# A helical minibinder on SarZ, position by position

The binder covers a broad, mostly helical surface of SarZ, an HTH-type transcriptional regulator from Bacillota. Aliphatic and aromatic side chains make up much of that surface, with asparagines and charged residues scattered among them. The 92-residue minibinder lays helix 1 along it, while helices 2 and 3 reach an adjoining patch.

Target sequence: MNITDFKFAILEYTRKINENINKLFNPIFAEYGLTMLQGRILMELFHFGILSIGNLAESINVAGANASAMCKKLENMGYLNRARDKADERVVQVDLTDRGREILLQINEKMNELISRELYKEGEESFREIIRGMEKLNDILERIVSCNQ

Starting binder: MDIAFFVNFLYIFLESVLETAPAARSGGGDSARFLARQRRRIRRLRRRLRRVESSDSGESSPEERRRRRRHLRFQIFNLVFALVVAFLFSPL

Computed backbone of the complex, before any changes:
């Protein structure tokens, strides 16, 4: 396999892995009325705390109006609250509700159960092979980063 | 929350790589515009991070500043990593 063929194969497997992630986890998010992107908004609030709509829009790479509309829908579902910032009323801050935290924990448990059932079928050598590949890719990337600083 | 966070990170990374791949195959003009847009995003985020890291003078609490720092670093990491991987493995 030459370098061009290798690069194409990586992109093709990236596409296949992304499709499989969607097939596995979209139904779990859908049980709670969520798209994957809406789930990402909730997960970023869980991990990083209160964020502005502007912060979220930048993080998920959508227009501010789109982020605002998604947050309004999530508020109507009871998963987050929106409030104008006291210091700057142009800024809308967003934070999870207790219900939003609860459903994220349930989603995480459902994902964990799904993944763990299949991982119990794998042997230690299979895990080492996957990790070795990831380590080799990281080593390549680290060298490129170092050379271009 | 490890699995949900990992899934979120992996999904974002793969989407970023897939967004880059058509531009890379189209050739220089589209790739250059895409790269310029992503570089501007990274520069904006780095400026914001520098302001947060240098500021003890805001009305923000120390805890709020720590949270904002973590989020900005996460955003920058995701963009840089996705761009490097996508362009390293571009057929061009």
């Amino acid at each position: 396999m030459n370098i061009t063929d290798f690069k194409f194969a990586i992109l093709e497997y990236t596409r296949k892995i992304n499709e499989n992630i969607n097939k596995l986890f979209n139904p779990i998010f859908a049980e709670y009325g969520l798209t994957m992107l809406q789930g990402r908004i909730l997960m970023e609030l869980f991990h990083f705390g209160i964020l502005s709509i502007g912060n979220l829009a930048e993080s998920i790479n959508v227009a501010g109006a789109n982020a605002s509309a998604m947050c309004k829908k999530l508020e109507n579902m009871g998963y987050l609250n929106r409030a104008r910032d006291k210091a700057d009323e142009r800024v809308v801050q967003v934070d999870l509700t207790d219900r939003g935290r609860e459903i994220l924990l349930q989603i995480n448990e459902k994902m964990n159960e799904l993944i763990s059932r299949e991982l119990y079928k794998e042997g230690e050598e299979s895990f080492r092979e996957i990790i070795r590949g990831m380590e080799k890719l990281n080593d390549i990337l680290e060298r490129i980063v170092s050379c271009n600083q | 929350m490890d699995i949900a966070f990992f899934v979120n990170f992996l999904y974002i990374f793969l989407e970023s790589v897939l967004e880059t791949a058509p531009a890379a195959r189209s050739g220089g003009g589209d790739s250059a515009r895409f790269l310029a847009r992503q570089r501007r995003r990274i520069r904006r985020l780095r400026r914001r991070l520098r302001r947060v890291e240098s500021s003890d003078s805001g009305e923000s609490s120390p805890e709020e500043r720590r949270r904002r720092r973590r989020h900005l670093r996460f955003q920058i990491f995701n963009l840089v990593f996705a761009l490097v991987v996508a362009f390293l493995f571009s057929p061009l």

The structures and outcomes here are all computed, so each verdict reflects a predicted interface and not an assay. Every round applies its substitutions to the parent sequence, meaning the best binder so far.

## Contacts along helices 1 and 3

Round 1 combines M1F, L10V and R67Y, and these changes greatly decrease the predicted affinity. In the parent, binder M1 rests against target F46, H47, L104, L105 and N108, binder L10 meets target I21, and R67 is peripheral. A rigid ring may fit poorly where flexible methionine sits, and valine has less reach than leucine. The variant has no reliable pose in which to check either idea.

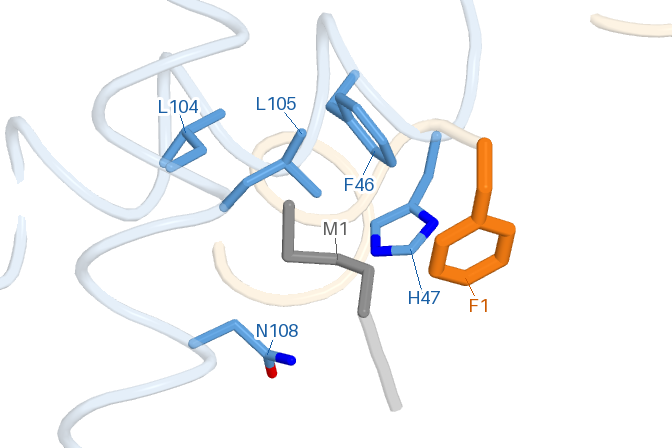
M1F on the parent's pose near target F46, H47, L104, L105 and N108, with the old side chain gray, the new one orange and target residues blue. These views use one predicted model apiece and draw its polar contacts as dashes; the discussion ignores those that don't recur across predictions.

In round 2, the V7A, L88D variant is predicted to bind far less tightly than the parent sequence. Binder V7 packs against target F25 and M111, and binder L88 against target I144. Shrinking one hydrophobic side chain and charging the other could weaken both sites, though the model cannot place this variant with confidence.

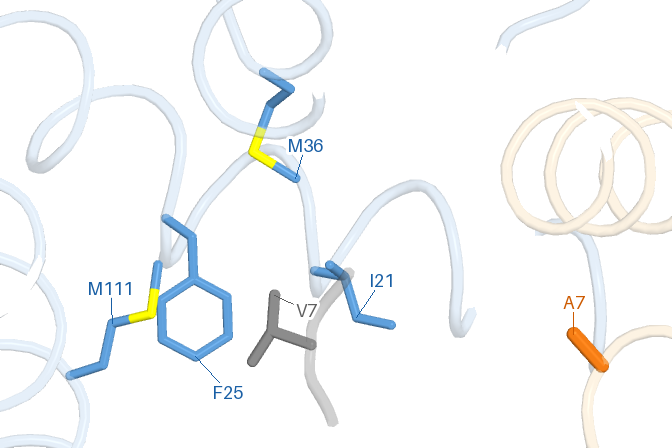
V7A on the parent's pose, with target I21, F25, M36 and M111.

With A4G and Q75Y in round 3, the modelled association seems to deteriorate sharply. Binder A4 touches target N108 and hydrogen-bonds to it through the backbone, while Q75 lies against target S59. Glycine tends to loosen a helix, and tyrosine brings bulk to a polar patch. Without a dependable pose, both explanations remain guesses.

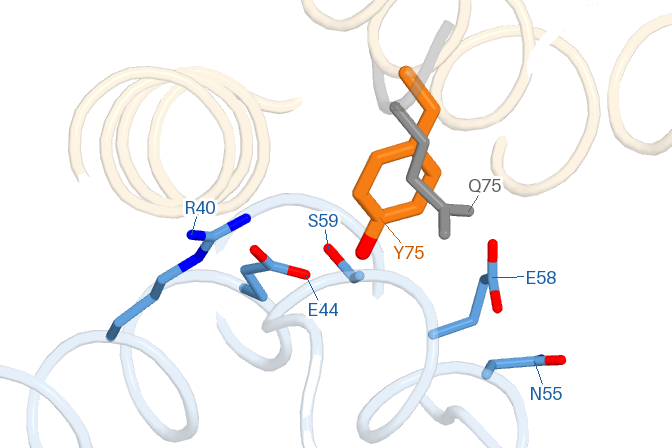
Q75Y on the parent's pose, with target R40, E44, N55, E58 and S59.

## Helix 3 and the surface around target F48

After Y11E and H71L in round 4, the predicted interface is plausibly much less stable, and its geometry is uncertain. Binder Y11 normally covers target M36, a poor partner for a carboxylate. Binder H71 hydrogen-bonds to target E44 while packing against F48, L51 and N55. Leucine could supply packing there, but its side chain cannot make that bond.

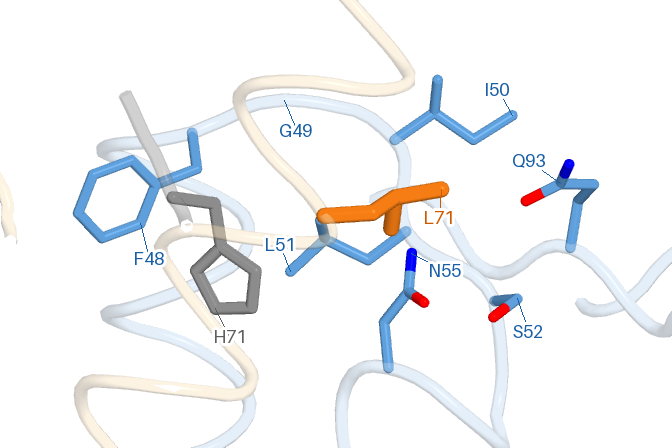
H71L on the parent's pose, with target F48, L51, N55 and their neighbours.

Introduced in round 5, R67D, H71L and V84F give a predicted affinity that is severely compromised. No trustworthy pose emerges. Binder R67 only brushes the target around F48, and V84 has no consistent partner. That makes the repeated loss of H71 the natural suspect, although the charge reversal or the added ring could also matter.

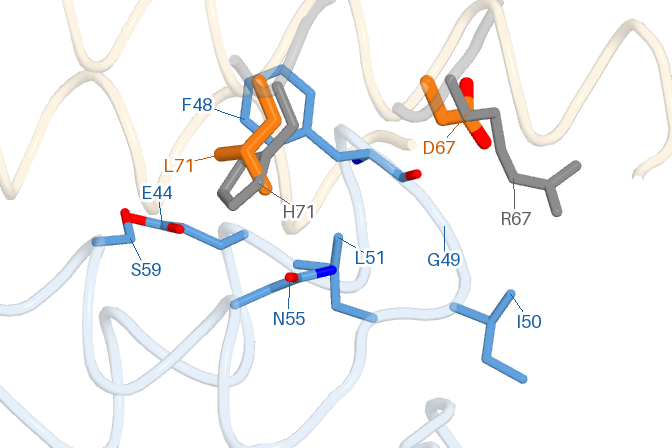
H71L and R67D on the parent's pose, near target E44, F48, L51 and N55.

Round 6's variant, H71T with F74M, behaves in the model as a much poorer binder. Both original rings lie against target F48. Threonine is polar but probably too short to reach target E44 as histidine does, and methionine lacks a flat aromatic face. The new arrangement is too uncertain to inspect.

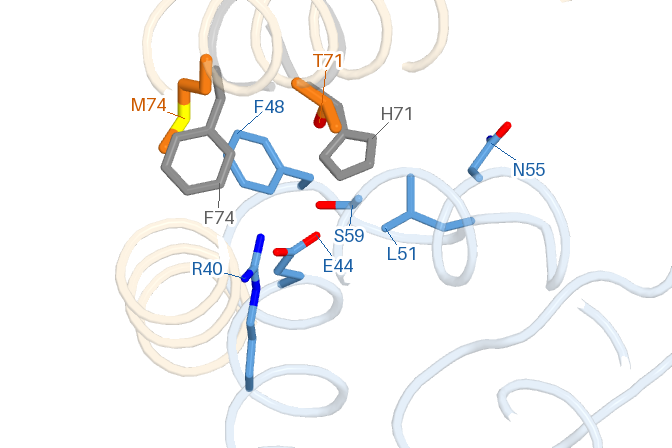
H71T and F74M on the parent's pose, near target E44, F48, L51 and N55.

## The termini and the middle of helix 1

Round 7 brings M1P, R70A and F89L, which together increase the predicted affinity. Binder P1 keeps methionine's contacts with target F46, L104, L105 and N108, but loses H47. A70 still touches target F48, without arginine's hydrogen bond to the H47 backbone. L89 only grazes target K7 and L11, whereas phenylalanine packed against F6, K7 and I10. These thinner contacts do not explain the gain. All three substitutions enter the parent sequence.

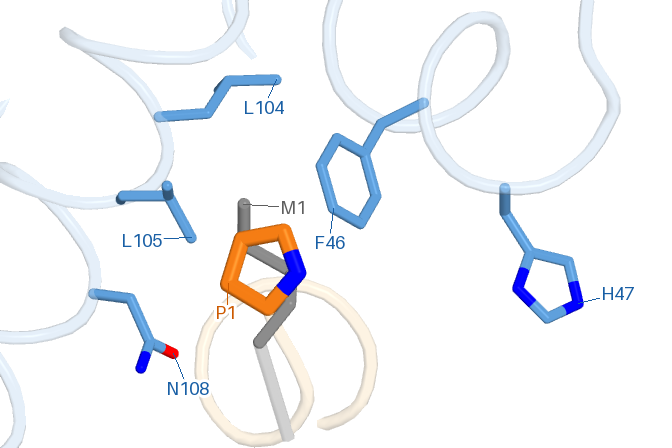
M1P beside target F46, H47, L104, L105 and N108.

In round 8, the I12V, V17I, L18A variant is expected to bind less tightly than this new parent. Binder V12 retains the contact with target R40, and I17 picks up target T14. However, binder L18 lies across target T14, R15 and N18, and alanine hardly reaches R15. Losing that coverage is the likeliest cost, since leucine can bury the nonpolar parts of these polar side chains.

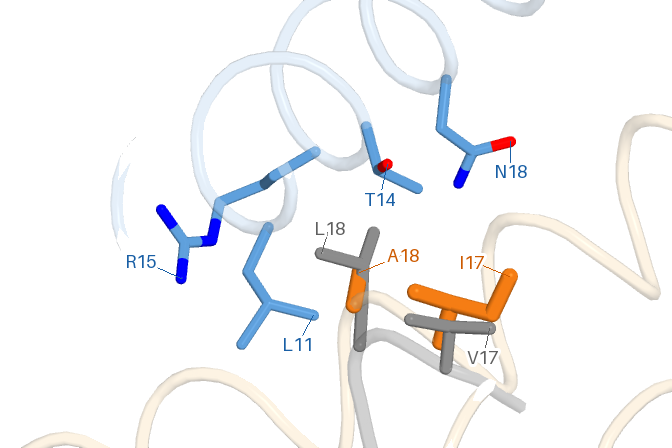
L18A and V17I beside target L11, T14, R15 and N18.

With L18Y, R67M and S90I in round 9, the predicted association seems to deteriorate badly, leaving no convincing pose. In the parent, binder R67 packs against target F48, and the S90 backbone bonds to target K7. Tyrosine may be too bulky for the site at target T14, R15 and N18. Read alongside the alanine variant, this suggests binder position 18 suits a medium-sized side chain, though neither round isolates it.

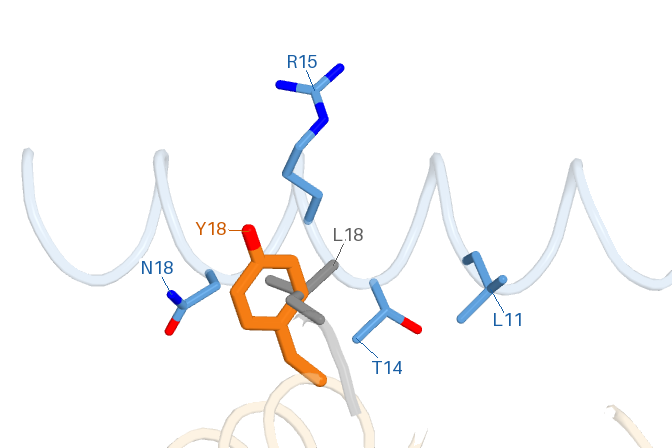
L18Y beside target L11, T14, R15 and N18.

After F5I and L14F in round 10, the modelled interface is plausibly less stable. Binder I5 keeps the contact with target H47. F14 adds target I17 and I21 to leucine's partners, T14 and N18. Meanwhile, binder L10 loses target I21 and binder Y11 loses target N18. The larger ring may be gaining its contacts at its neighbours' expense.

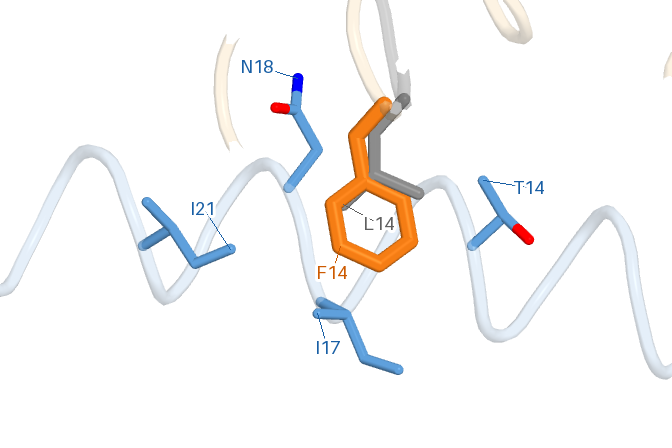
L14F beside target T14, I17, N18 and I21.

## The first turns of helix 1 and the polar patch

Introduced in round 11, N8D and F74Y leave the predicted affinity heavily compromised and the pose unresolved. Binder N8 sits against target R40 and M43. Aspartate might seem a match for the arginine, but it would also put a charge beside methionine and near target E44. Tyrosine adds a hydroxyl to the ring that meets target F48. Either change could be responsible.

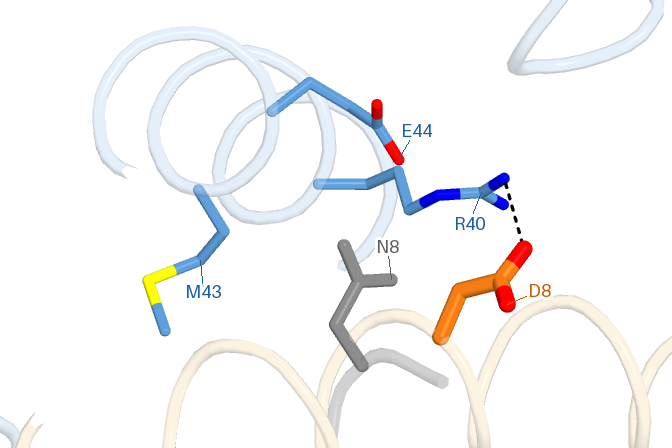
N8D beside target R40, M43 and E44.

Round 12's A4Q, F74L variant behaves as a far weaker binder in the prediction. Binder A4 is tucked against target M43 and N108, where glutamine may lack room, and leucine removes the aromatic partner of target F48. With no credible pose, the two effects cannot be separated.

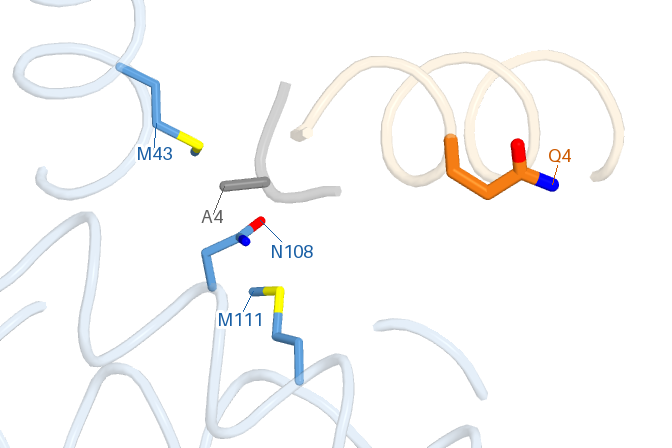
A4Q on the parent's pose, with target M43, N108 and M111.

Round 13 pairs N8Y with Q75R, and the changes greatly increase the predicted affinity. Binder Y8 keeps asparagine's contacts with target R40 and M43, extends to F25 and F29, and hydrogen-bonds to the R40 backbone. Tyrosine suits such a site, offering a ring for the hydrophobic residues and a hydroxyl for the backbone. Binder R75 keeps glutamine's contact with target S59 and adds a hydrogen bond to N55 and a salt bridge with E58.

The binder's N-terminus also rearranges. D2 now bonds to target N108 and N112, and I3 reaches target I115 while losing its backbone bond to N108. P1 leaves target F46 and N108. Both substitutions plausibly contribute, and both pass into the parent sequence.

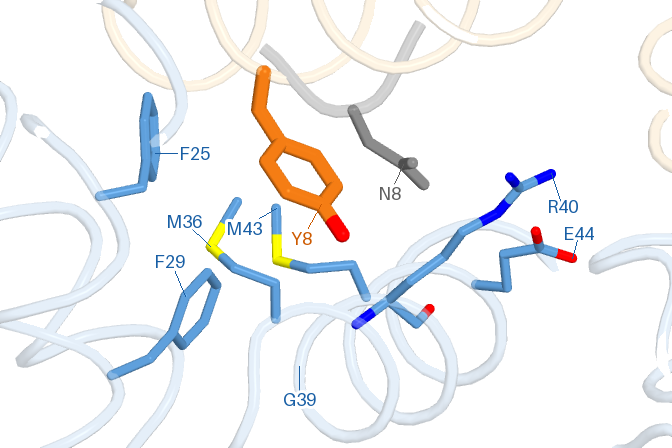
N8Y among target F25, F29, M36, G39, R40, M43 and E44.

In round 14, the I3L, V7I, R41Q variant is predicted to bind about as tightly as the updated parent. Binder L3 still meets target I115, while I7 keeps target I21 and trades F25 for I115. Q41 loses arginine's salt bridge and backbone hydrogen bond with target E58, and binder R37 and R75 shed some contacts too. That salt bridge may be dispensable, or the hydrophobic changes may offset its loss. The parent stays unchanged.

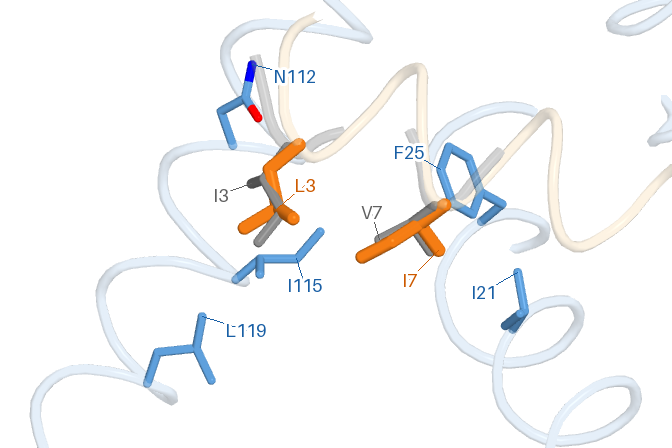
V7I and I3L beside target I21, F25, N112, I115 and L119.

With A4P, V7I and P91S in round 15, the computed association seems to deteriorate steeply. Binder P4 still packs against target M111 and N112 and adds N108, but alanine's backbone hydrogen bond to N112 disappears. Proline has no amide hydrogen to donate, which makes it the leading suspect. I7 keeps valine's partners, target I21 and F25, and position 91 has little contact before or after. Elsewhere, binder F9 gains target F48, but D2 loses target N112, A21 loses target L11, and L88 loses target K7.

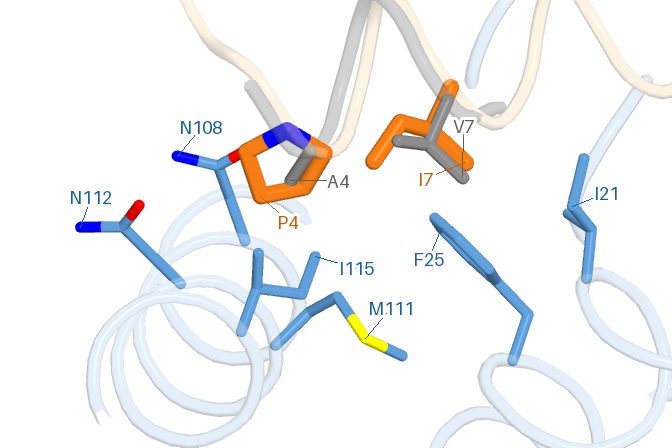
A4P and V7I beside target I21, F25, N108, M111, N112 and I115.

After I3V, Y11H and S90D in round 16, the predicted interface is plausibly less stable. Binder V3 keeps target I115. H11 hydrogen-bonds to target N18 as well as N22 and still touches I21 and M36, but it loses tyrosine's packing against the two asparagines. D90 loses the backbone bond to target K7, and binder L10, A21 and R37 also lose contacts. The extra hydrogen bond apparently cannot make up for the looser fit.

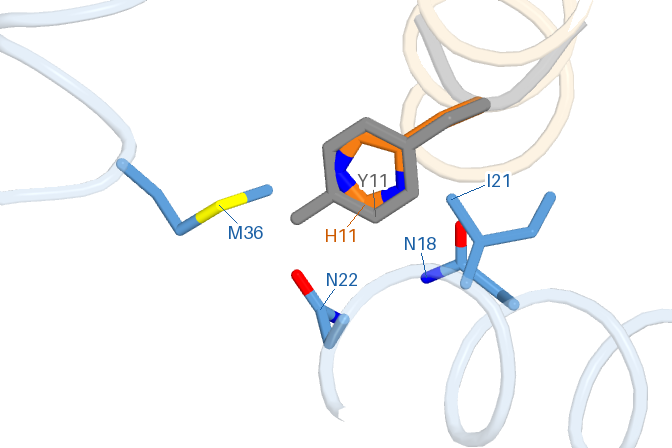
Y11H beside target N18, I21, N22 and M36.

Introduced in round 17, I3P, A4P and N78A give a predicted affinity that is deeply compromised, with no reliable pose. Consecutive prolines could distort the start of helix 1, where binder I3 meets target I115 and A4 bonds to target N112. Binder N78 only skims target R40, so its replacement is a less obvious cause.

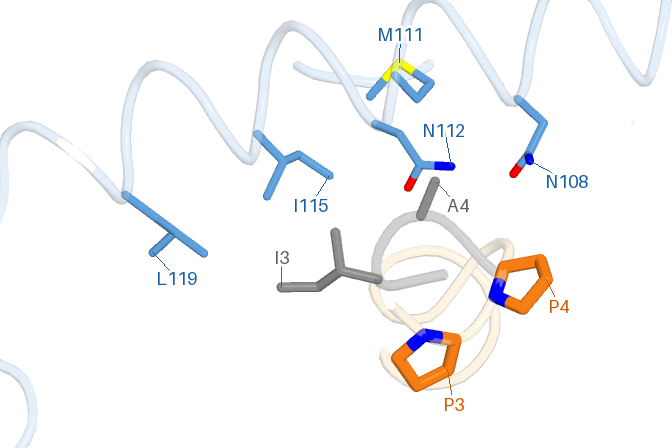
A4P and I3P on the parent's pose, with target N108, M111, N112, I115 and L119.

## The whole interface

The best design comes from round 13 and carries M1P, N8Y, R70A, Q75R and F89L. It is predicted to bind far better than the starting binder, with a confidently modelled interface.

Final binder: PDIAFFVYFLYIFLESVLETAPAARSGGGDSARFLARQRRRIRRLRRRLRRVESSDSGESSPEERRRRRAHLRFRIFNLVFALVVAFLLSPL

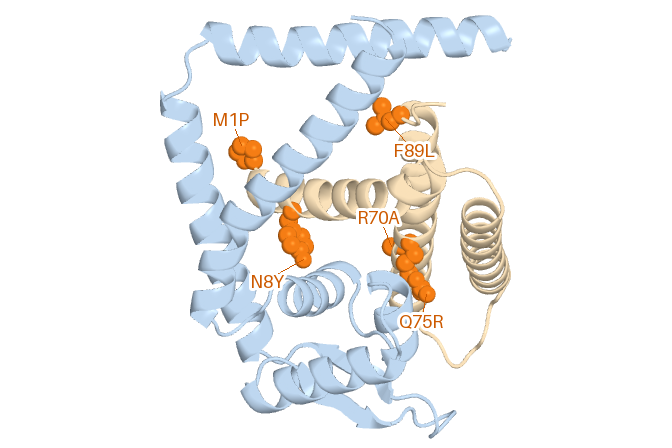
The whole final complex, with the target pale blue, the binder pale orange and side chains that differ from the start shown as orange spheres.

Every round changes several residues, so preferences at single positions are inferences. Along binder helix 1, the predictions favor tyrosine at position 8, against target F25, F29, R40 and M43, and tyrosine at 11, against target N18, I21, N22 and M36. They favor alanine at 4, with its backbone free to bond to target N112. Aliphatic side chains suit positions 3 and 7, and leucines at 10, 14 and 18 cover the stretch from target T14 to I21.

On binder helix 3, the predictions favor H71 and F74 against target F48, with the histidine also bonding to target E44. Arginine at 75 complements target N55 and E58. Near the binder's C-terminus, they favor keeping the backbone bonds to target K7.

The changes to avoid, judging by the variants that contain them, are glycine, glutamine or proline at binder position 4, acidic residues at 8 or 11, extra bulk at 14, a much smaller or larger residue at 18, and replacement of H71 or F74.